The target is a DUF1876 domain-containing protein from Streptomycetaceae.

Target sequence: MTSPTIPAPLQAKRWSLTIDLFEEGDDTRAHAVLETAERTLEGNGSSHRNPHDLAIADIGDEYAAGRALIELGRQLLRAGMVDAAAEEDGRFG

Starting antibody Fv, numbered sequentially along each chain: VH: QVQLVQSGAEVKKPGSSVKVSCKASGGTFSDYVIHWVRQAPGQGLEWIGRINPFLGTINYNQKFKGRATITADKSTSTAYMELSSLRSEDTAVYYCARKSRPSSEGFDYWGQGTLVTVSS VL: QIQLTQSPSSLSASVGDRVTITCSASSSVLQLYWYQQKPGKAPKAWIYYASNLASGVPSRFSGSGSGTDYTLTISSLQPEDFATYYCQQGYKFPWTFGGGTKVEIK

In silico complex, binder last:
Amino acid sequence: MTSPTIPAPLQAKRWSLTIDLFEEGDDTRAHAVLETAERTLEGNGSSHRNPHDLAIADIGDEYAAGRALIELGRQLLRAGMVDAAAEEDGRFG
Amino acid sequence: QVQLVQSGAEVKKPGSSVKVSCKASGGTFSDYVIHWVRQAPGQGLEWIGRINPFLGTINYNQKFKGRATITADKSTSTAYMELSSLRSEDTAVYYCARKSRPSSEGFDYWGQGTLVTVSS
Amino acid sequence: QIQLTQSPSSLSASVGDRVTITCSASSSVLQLYWYQQKPGKAPKAWIYYASNLASGVPSRFSGSGSGTDYTLTISSLQPEDFATYYCQQGYKFPWTFGGGTKVEIK
């Protein structure tokens, strides 16, 4: 007589990302914040609308937000590398 | 203009609780992450925790292990910090401070501070 | 928990002196801030992301550093600069402050 195998529970984590956009004249600024259980990381981006180009405010938003997200991604990768280095150091204690 | 106004000073006995309020005015309350920081007389600054009213997330310093409770009421734009099982070493000025989501400057606005004195 | 160690804990200096204070983190941080506090008052945001001056901070202040080692420098100390300065990391919970550096008139 054999007992059925119970499958392992699904492991999931949830992170929250918020992006705020601000226009002041021809400038758009974006501020992205990633919240995890362990930390917060921030990324900032901006764009400037040239008066002689197309004056479409939504294009400024995408460029600023895109730059903020790229910066945030770099910070996230750096946080991963810092954590890995600290873990290696602690293993020999 | 942004203002953080805290409740008045309190004198408490050991083992009791205190609840400090922090009313925000100016701007949108959910745009601010409200932090609580304390400073014992003649000592440095100590982070207690924070609440993000927009996301509804809360983080605590483990040092306060279930003694601190941080809440917010969006309808009154007020954050609260309750500290239970008070000890004499909890005597401090308690600050609320805001970290604006659109600002990178750290804690850009601070309340006036609330002195909590714990004595037998 | 990331500990921040400030050095020195206090110093005495004359108006016009160059002053440097340090903040050493127990592990690397990405978001390091400095605050100025005068007696009886709440702290004020002073330097953010290690090297950027907060609004209204005089240009004689500067910040530098990355990883675990950070400095705040006052190029020519003025009477209004006598205060306690705190570093703070906003990178990993719990957020932590350094023990402070009190700058006094000699």
């Amino acid at each position: 007589m054999t007992s059925p195998t119970i499958p392992a529970p699904l492991q999931a984590k949830r992170w929250s990302l918020t992006i705020d956009l601000f226009e002041e004249g021809d400038d758009t600024r974006a501020h992205a914040v990633l919240e995890t259980a362990e930390r917060t990381l921030e990324g900032n981006g901006s764009s400037h609308r040239n008066p002689h180009d197309l004056a479409i405010a939504d294009i400024g938003d995408e460029y600023a937000a895109g730059r903020a997200l790229i910066e945030l991604g770099r910070q996230l990768l750096r946080a991963g590398m810092v954590d890995a280095a600290a873990e290696e150091d602690g293993r020999f204690g | 203009q942004v203002q953080l106004v805290q409740s008045g000073a309190e004198v408490k006995k050991p083992g009791s609780s205190v609840k400090v309020s922090c009313k925000a005015s100016g701007g949108t309350f959910s745009d601010y992450v409200i932090h609580w920081v304390r400073q014992a007389p003649g000592q440095g600054l100590e982070w207690i925790g924070r609440i993000n009213p927009f996301l509804g997330t809360i983080n605590y310093n483990q040092k306060f292990k279930g003694r601190a409770t941080i809440t917010a009421d969006k309808s009154t734009s007020t954050a609260y910090m309750e500290l239970s099982s008070l000890r004499s070493e909890d005597t401090a000025v308690y600050y609320c401070a805001r970290k604006s989501r659109p600002s990178s400057e750290g804690f850009d606005y601070w309340g006036q501070g609330t002195l909590v004195t714990v004595s037998s | 928990q990331i500990q921040l160690t400030q050095s020195p804990s206090s110093l005495s200096a004359s108006v016009g002196d160059r002053v440097t204070i340090t903040c050493s983190a127990s592990s690397s941080v990405l978001q390091l801030y400095w605050y100025q506090q005068k007696p009886g008052k709440a702290p004020k945001a002073w330097i953010y992301y290690a090297s950027n001056l907060a609004s209204g901070v005089p240009s004689r202040f500067s910040g530098s550093g990355s990883g675990t080692d950070y400095t705040l420098t006052i190029s020519s100390l003025q009477p209004e600069d006598f205060a306690t300065y705190y570093c703070q990391q906003g990178y990993k919970f719990p957020w932590t402050f350094g023990g402070g550096t009190k700058v006094e008139i000699k």

All structures and effects on binding described here are computed predictions, not laboratory measurements.

The variant with heavy T57K and light F93K shows greatly reduced predicted binding. In the starting baseline, heavy Thr57 in CDR-H2 hydrogen-bonds to target Glu35, while light Phe93 in CDR-L3 lies against target Glu38, Arg39 and Thr40. The variant cannot be placed reliably; flexible lysines may be poor replacements for a short hydroxyl group and a ring, even near glutamates.

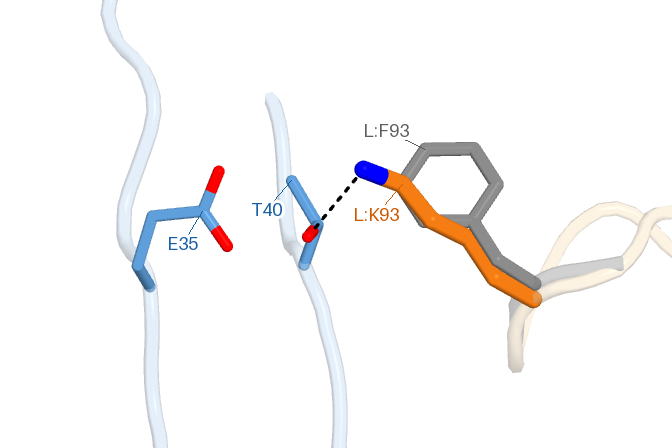
Light F93K near target Glu35 and Thr40, with the old binder overlaid on the new pose (old side chain gray, new orange, target blue). Throughout, dashed lines are the polar contacts of just the one model drawn; the text counts only contacts that most of the models share.

If the binder undergoes heavy N52H and light W95N, its complex is expected to form far less readily. Heavy Asn52 also hydrogen-bonds to target Glu35, and light Trp95 rests against target Thr40. No dependable arrangement emerges, perhaps because histidine alters the bonding geometry or asparagine offers too little surface.

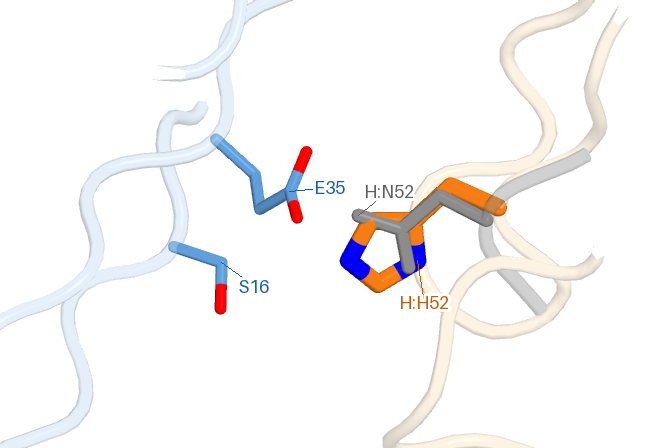
Heavy N52H near target Ser16 and Glu35, with the old binder overlaid on the new pose.

As for heavy N59L with light G90I and F93M, the binder ends up binding far worse in the model. Heavy Asn59 only grazes target Ala37, but light Gly90 and Phe93 make backbone hydrogen bonds to target Thr40 and Glu38, respectively. The new contacts are uncertain, though a branched residue replacing glycine could distort CDR-L3.

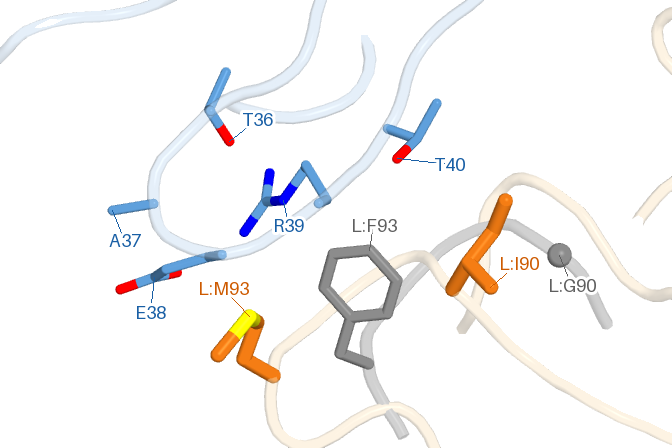
Light F93M and G90I beside target Thr36 through Thr40.

The variant with heavy R101K and light L30V shows much weaker predicted binding. Heavy Arg101 in CDR-H3 forms a salt bridge with target Asp20, and light Leu30 in CDR-L1 meets the target helix at Gln75, Arg78 and Ala79. Charge and hydrophobicity are preserved, yet the placement becomes unreliable, suggesting that reach or shape matters.

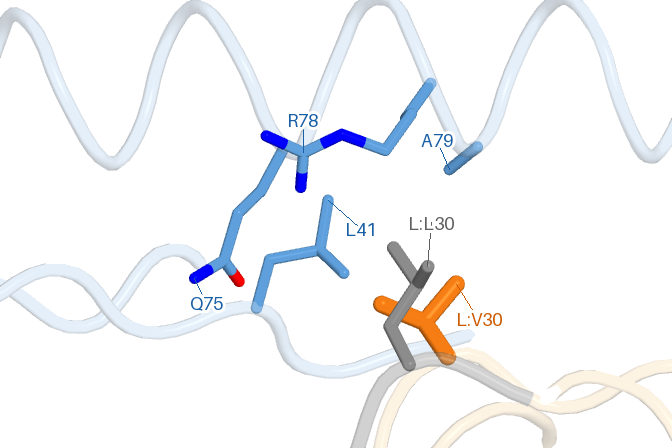
Light L30V with target Leu41, Gln75, Arg78 and Ala79.

With light S28L and Y91L, the complex is predicted to form far less readily. Light Ser28 touches target Val82, while light Tyr91 lies against target Arg39, Leu41 and Ala79 and hydrogen-bonds to Arg39 and the Thr40 backbone. Without a trustworthy new structure, crowding at 28 and loss of the ring at 91 both remain plausible causes.

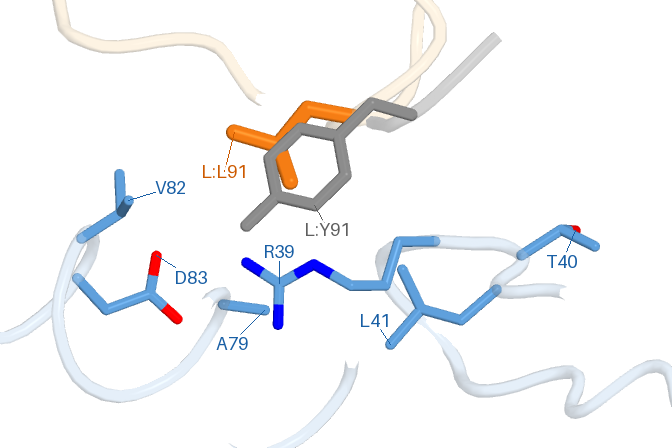
Light Y91L with target Arg39, Thr40, Leu41, Ala79, Val82 and Asp83.

As for heavy N52R and light L30D, modelled binding ends up far worse, with no well-defined interface. Arginine may be too long to replace the bond from heavy Asn52 to target Glu35, and aspartate puts a charge where light Leu30 offers the helix a nonpolar surface.

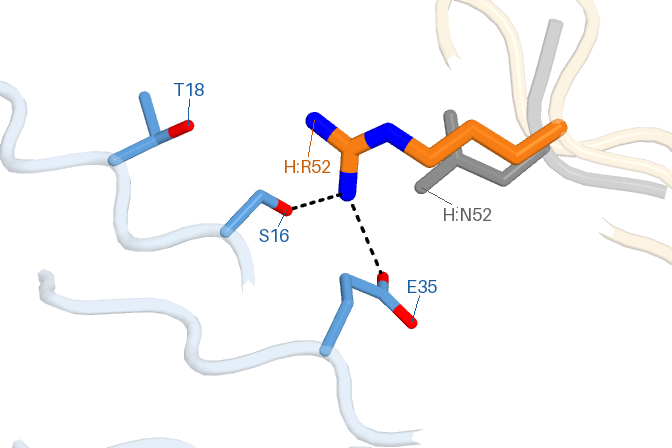
Heavy N52R near target Ser16, Thr18 and Glu35, with the old binder overlaid on the new pose.

The variant with heavy S104Y and light Y91F shows improved predicted binding and becomes the baseline. Heavy Tyr104 lies against target Asn44, replacing the serine's hydrogen bond. Light Phe91 retains contact with target Arg39 and Ala79, bonds to Arg39 through backbone, and exchanges Leu41 for Val82. Target Thr40 loses its hydrogen bonds with light residues 31 and 91 and its packing with light Phe93 and Trp95. The new aromatic packing may outweigh these losses, though neither substitution is tested alone.

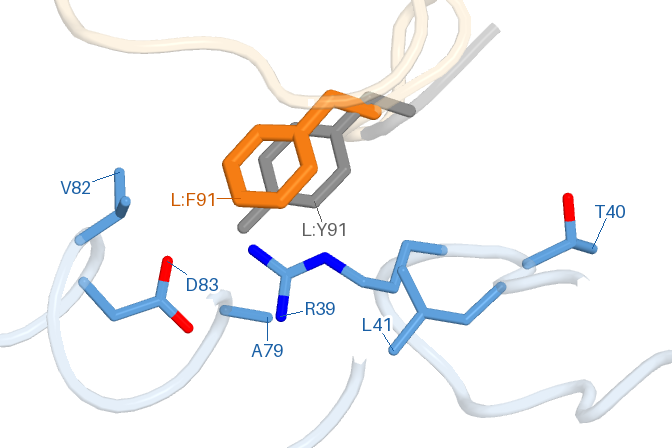
Light Y91F with target Arg39, Thr40, Leu41, Ala79, Val82 and Asp83.

If the binder undergoes heavy R101L and P102F, its complex is expected to form much less readily. In the baseline, heavy Arg101 pairs with target Asp20, and heavy Pro102 sits against target Phe22, Arg29 and His31. The variant's geometry is unresolved, but leucine cannot supply the salt bridge, a likely cost.

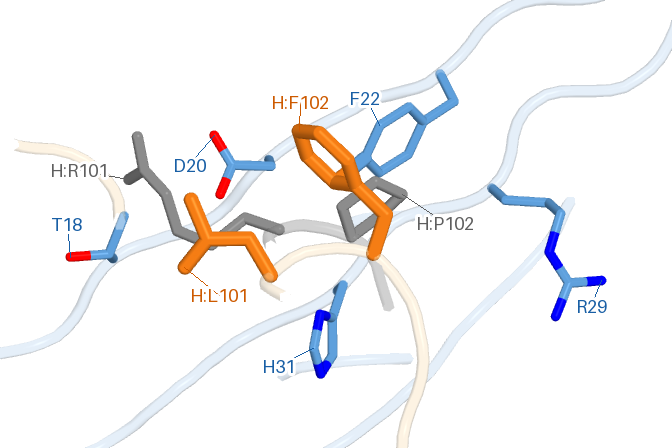
Heavy P102F and R101L with target Thr18, Asp20, Phe22, Arg29 and His31.

As for heavy S103F and light Q31H, predicted binding ends up far worse. Heavy Ser103 only brushes target His31, as light Gln31 does target Thr40 through Glu42. These slight contacts do not explain the result, and the variant yields no reliable structure to consult.

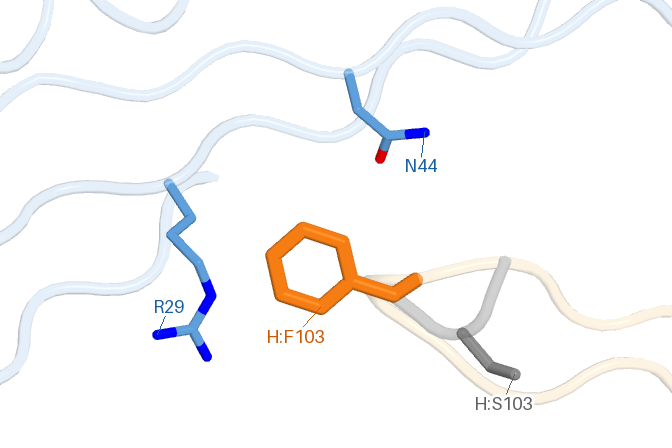
Heavy S103F with target Arg29 and Asn44.

The variant with heavy T57R and light Y49L shows sharply reduced predicted binding. Heavy Thr57 bonds to target Glu35, whereas light Tyr49 in CDR-L2 has only marginal contact with target Glu42. The new placement is doubtful, as with T57K, suggesting that a long cation fits position 57 poorly despite the neighbouring acid.

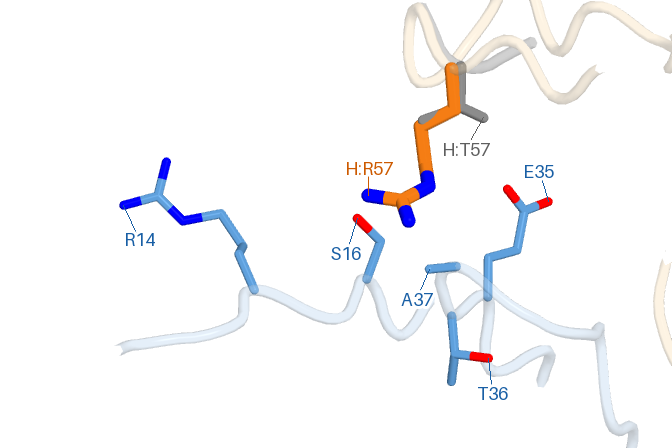
Heavy T57R with target Arg14, Ser16, Glu35, Thr36 and Ala37.

With heavy L55F and P102F, the complex is predicted to form more readily, and both substitutions enter the baseline. Heavy Phe55 keeps the leucine's contacts with target Ser16 and Glu35 and adds Leu17 and Thr18. Heavy Phe102 covers target Asp20 and Phe22 and makes a backbone hydrogen bond to Arg29. Nearby, heavy Arg101 and Ser103 gain hydrogen bonds to target Thr18 and His31, respectively, and heavy Asn52 settles against target Glu35, while light Leu30 leaves target Ala79. Phenylalanine is thus acceptable at 102, which points to R101L as the liability in the earlier pairing.

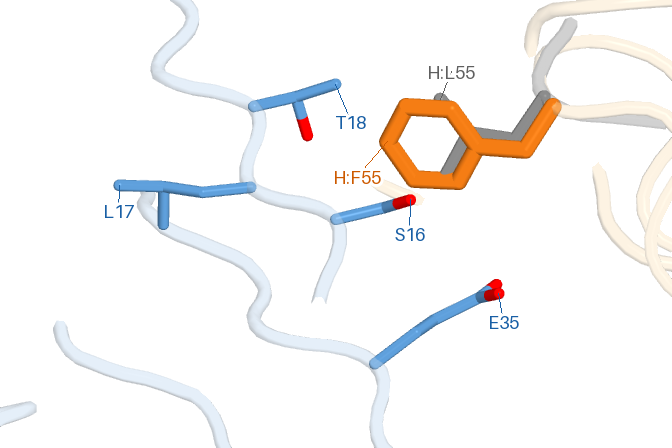
Heavy L55F with target Ser16, Leu17, Thr18 and Glu35.

As for heavy Y104D and light F91Y, the binder ends up binding far worse in the model, without a settled position. Heavy Tyr104 now spans target His31, Glu42, Gly43 and Asn44 and hydrogen-bonds to the Asn44 backbone. Aspartate removes that ring and could repel Glu42. Restoring light Tyr91 also puts a hydroxyl on the ring that contacts target Ala79 and Val82, which may contribute.

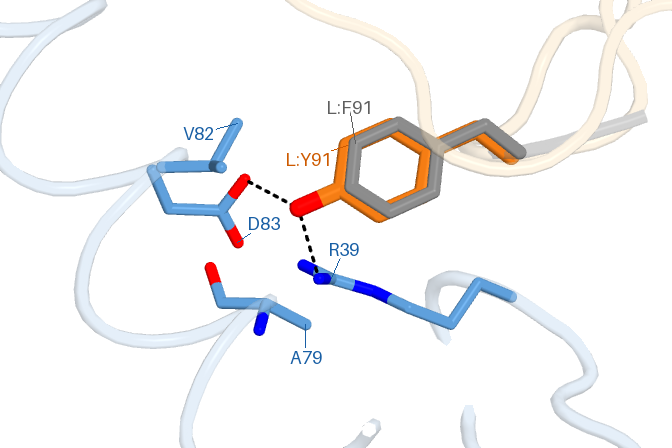
Light F91Y with target Arg39, Ala79, Val82 and Asp83.

The variant with heavy Y104F and light F93I shows greatly reduced predicted binding. Its contacts cannot be assigned with confidence. Removing the hydroxyl of heavy Tyr104 may break the bond to the target Asn44 backbone, while isoleucine may fit the target's Glu38 and Arg39 loop less well than the flat ring of light Phe93.

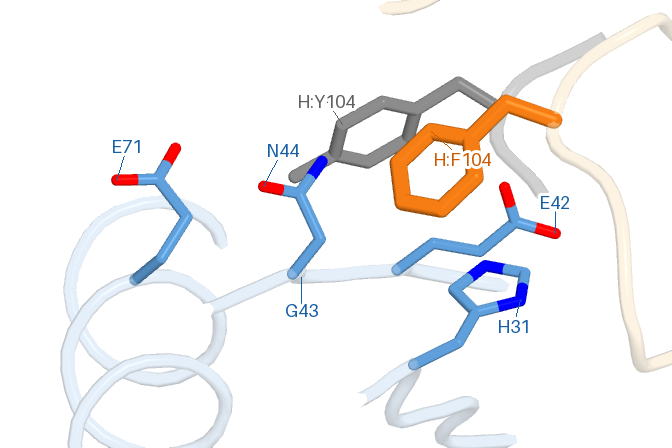
Heavy Y104F with target His31, Glu42, Gly43, Asn44 and Glu71.

If the binder undergoes heavy R101L and S103N with light F91E, its complex is expected to form far less readily. No credible arrangement results. Leucine cannot reproduce the bonds from heavy Arg101 to target Asp20 and Thr18, and glutamate brings charge to where light Phe91 meets nonpolar target Ala79 and Val82. Any effect on the backbone bond from heavy 103 to target His31 is unknown.

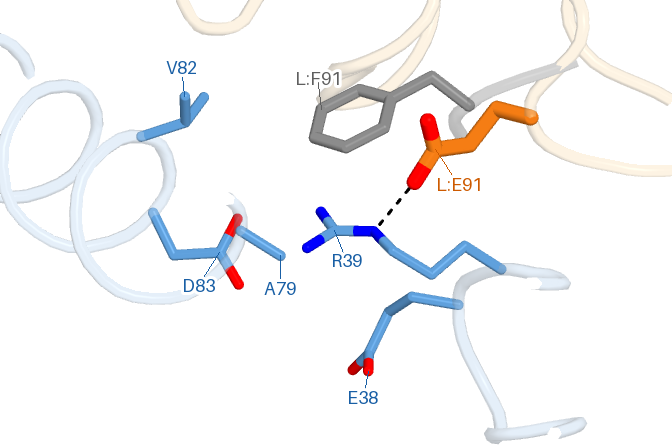
Light F91E with target Glu38, Arg39, Ala79, Val82 and Asp83.

As for heavy F55L and S103T with light Q31N, predicted binding ends up better, and all three pass into the baseline. Heavy Leu55 touches target Thr18 and Glu35 but gives up Ser16 and Leu17, and heavy Thr103 preserves the backbone bond to target His31. Light Gln31, bonded to the target Thr40 backbone in the preceding baseline, gives way to an asparagine with no persistent contact. Heavy Asn52 also loses its packing against target Glu35, and heavy Arg101 its bond to target Thr18. These contacts do not explain the gain, but a ring at 55 appears dispensable.

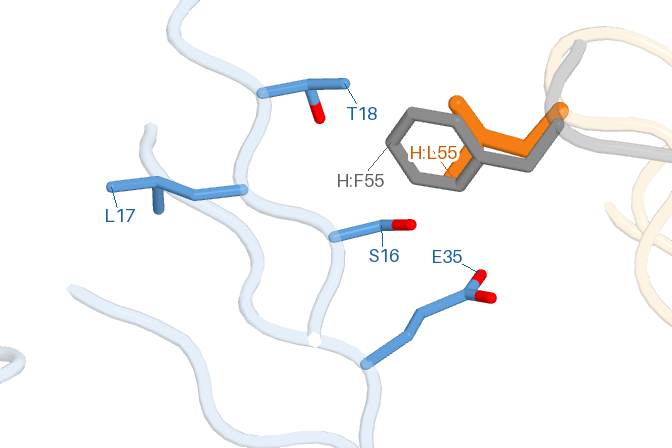
Heavy F55L with target Ser16, Leu17, Thr18 and Glu35.

The variant with heavy S100D and Y104S shows much weaker predicted binding. Heavy position 100 makes no lasting target contact before or after. Heavy Ser104 hydrogen-bonds to target Glu42 and Asn44 but lacks the tyrosine's broad packing. Those bonds may be insufficient compensation, although the added charge at 100 could also disturb CDR-H3.

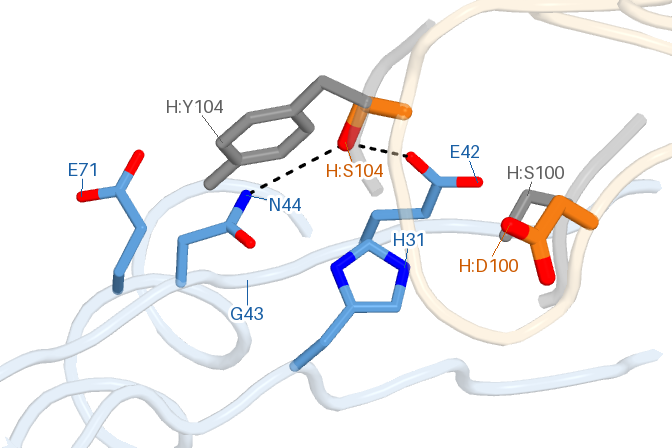
Heavy Y104S and S100D with target His31, Glu42, Gly43, Asn44 and Glu71.

If the binder undergoes light S27N, L30I and K92R, its complex is predicted to form about as readily, and the baseline stands. Light Asn27 remains peripheral, and light Ile30 keeps the leucine's contacts with target Gln75 and Arg78. Light Arg92 adds packing against target Glu38 and a salt bridge to Asp83 but, like lysine, sits near positively charged target Arg39, which may limit the benefit.

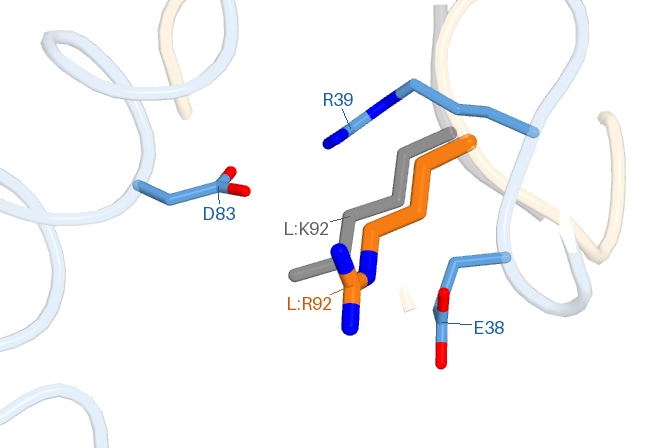
Light K92R with target Glu38, Arg39 and Asp83.

The best design overall carries heavy P102F, S103T and S104Y with light Q31N and Y91F. It has a confidently modelled interface and is predicted to bind far better than the start.

Final sequence: VH: QVQLVQSGAEVKKPGSSVKVSCKASGGTFSDYVIHWVRQAPGQGLEWIGRINPFLGTINYNQKFKGRATITADKSTSTAYMELSSLRSEDTAVYYCARKSRFTYEGFDYWGQGTLVTVSS VL: QIQLTQSPSSLSASVGDRVTITCSASSSVLNLYWYQQKPGKAPKAWIYYASNLASGVPSRFSGSGSGTDYTLTISSLQPEDFATYYCQQGFKFPWTFGGGTKVEIK

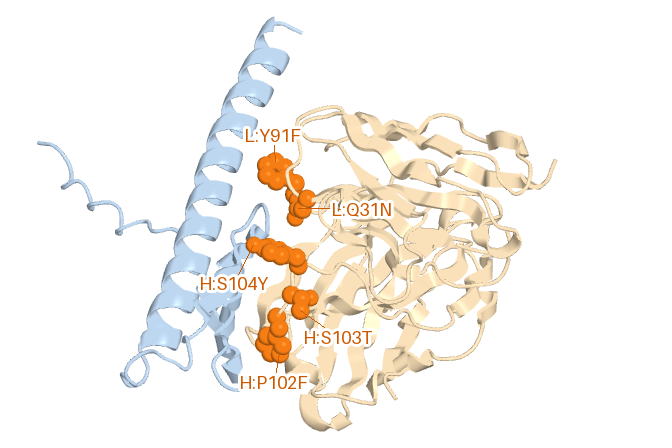
The final complex, with the target pale blue, the binder pale orange and side chains that differ from the start as orange spheres.

The predictions favor aromatic packing around preserved polar anchors, although every preference is inferred from combined substitutions. On the target's strands, they favor heavy Arg101 at Asp20, heavy Phe102 over Asp20 and Phe22, a small residue such as threonine at heavy 103, and heavy Tyr104 across His31 and Glu42 through Asn44. Target Glu35 is held by heavy Arg50 and the short, polar heavy Asn52 and Thr57, with hydrophobic heavy Phe54 and Leu55 against neighbouring target Thr18. Target Glu42 pairs with heavy Lys99 and light Tyr49. Along the target's loop and helix, the favored residues are phenylalanines at light 91 and 93 and leucine or isoleucine at light 30.

The predictions argue against long cations at heavy 52 or 57, replacement of heavy Arg101, bulk at heavy 103 or light 90, and acids at heavy 104 or light 30 and 91. An opposite charge nearby is not enough to recommend a substitution, since the side chain apparently must also match the site in length and shape.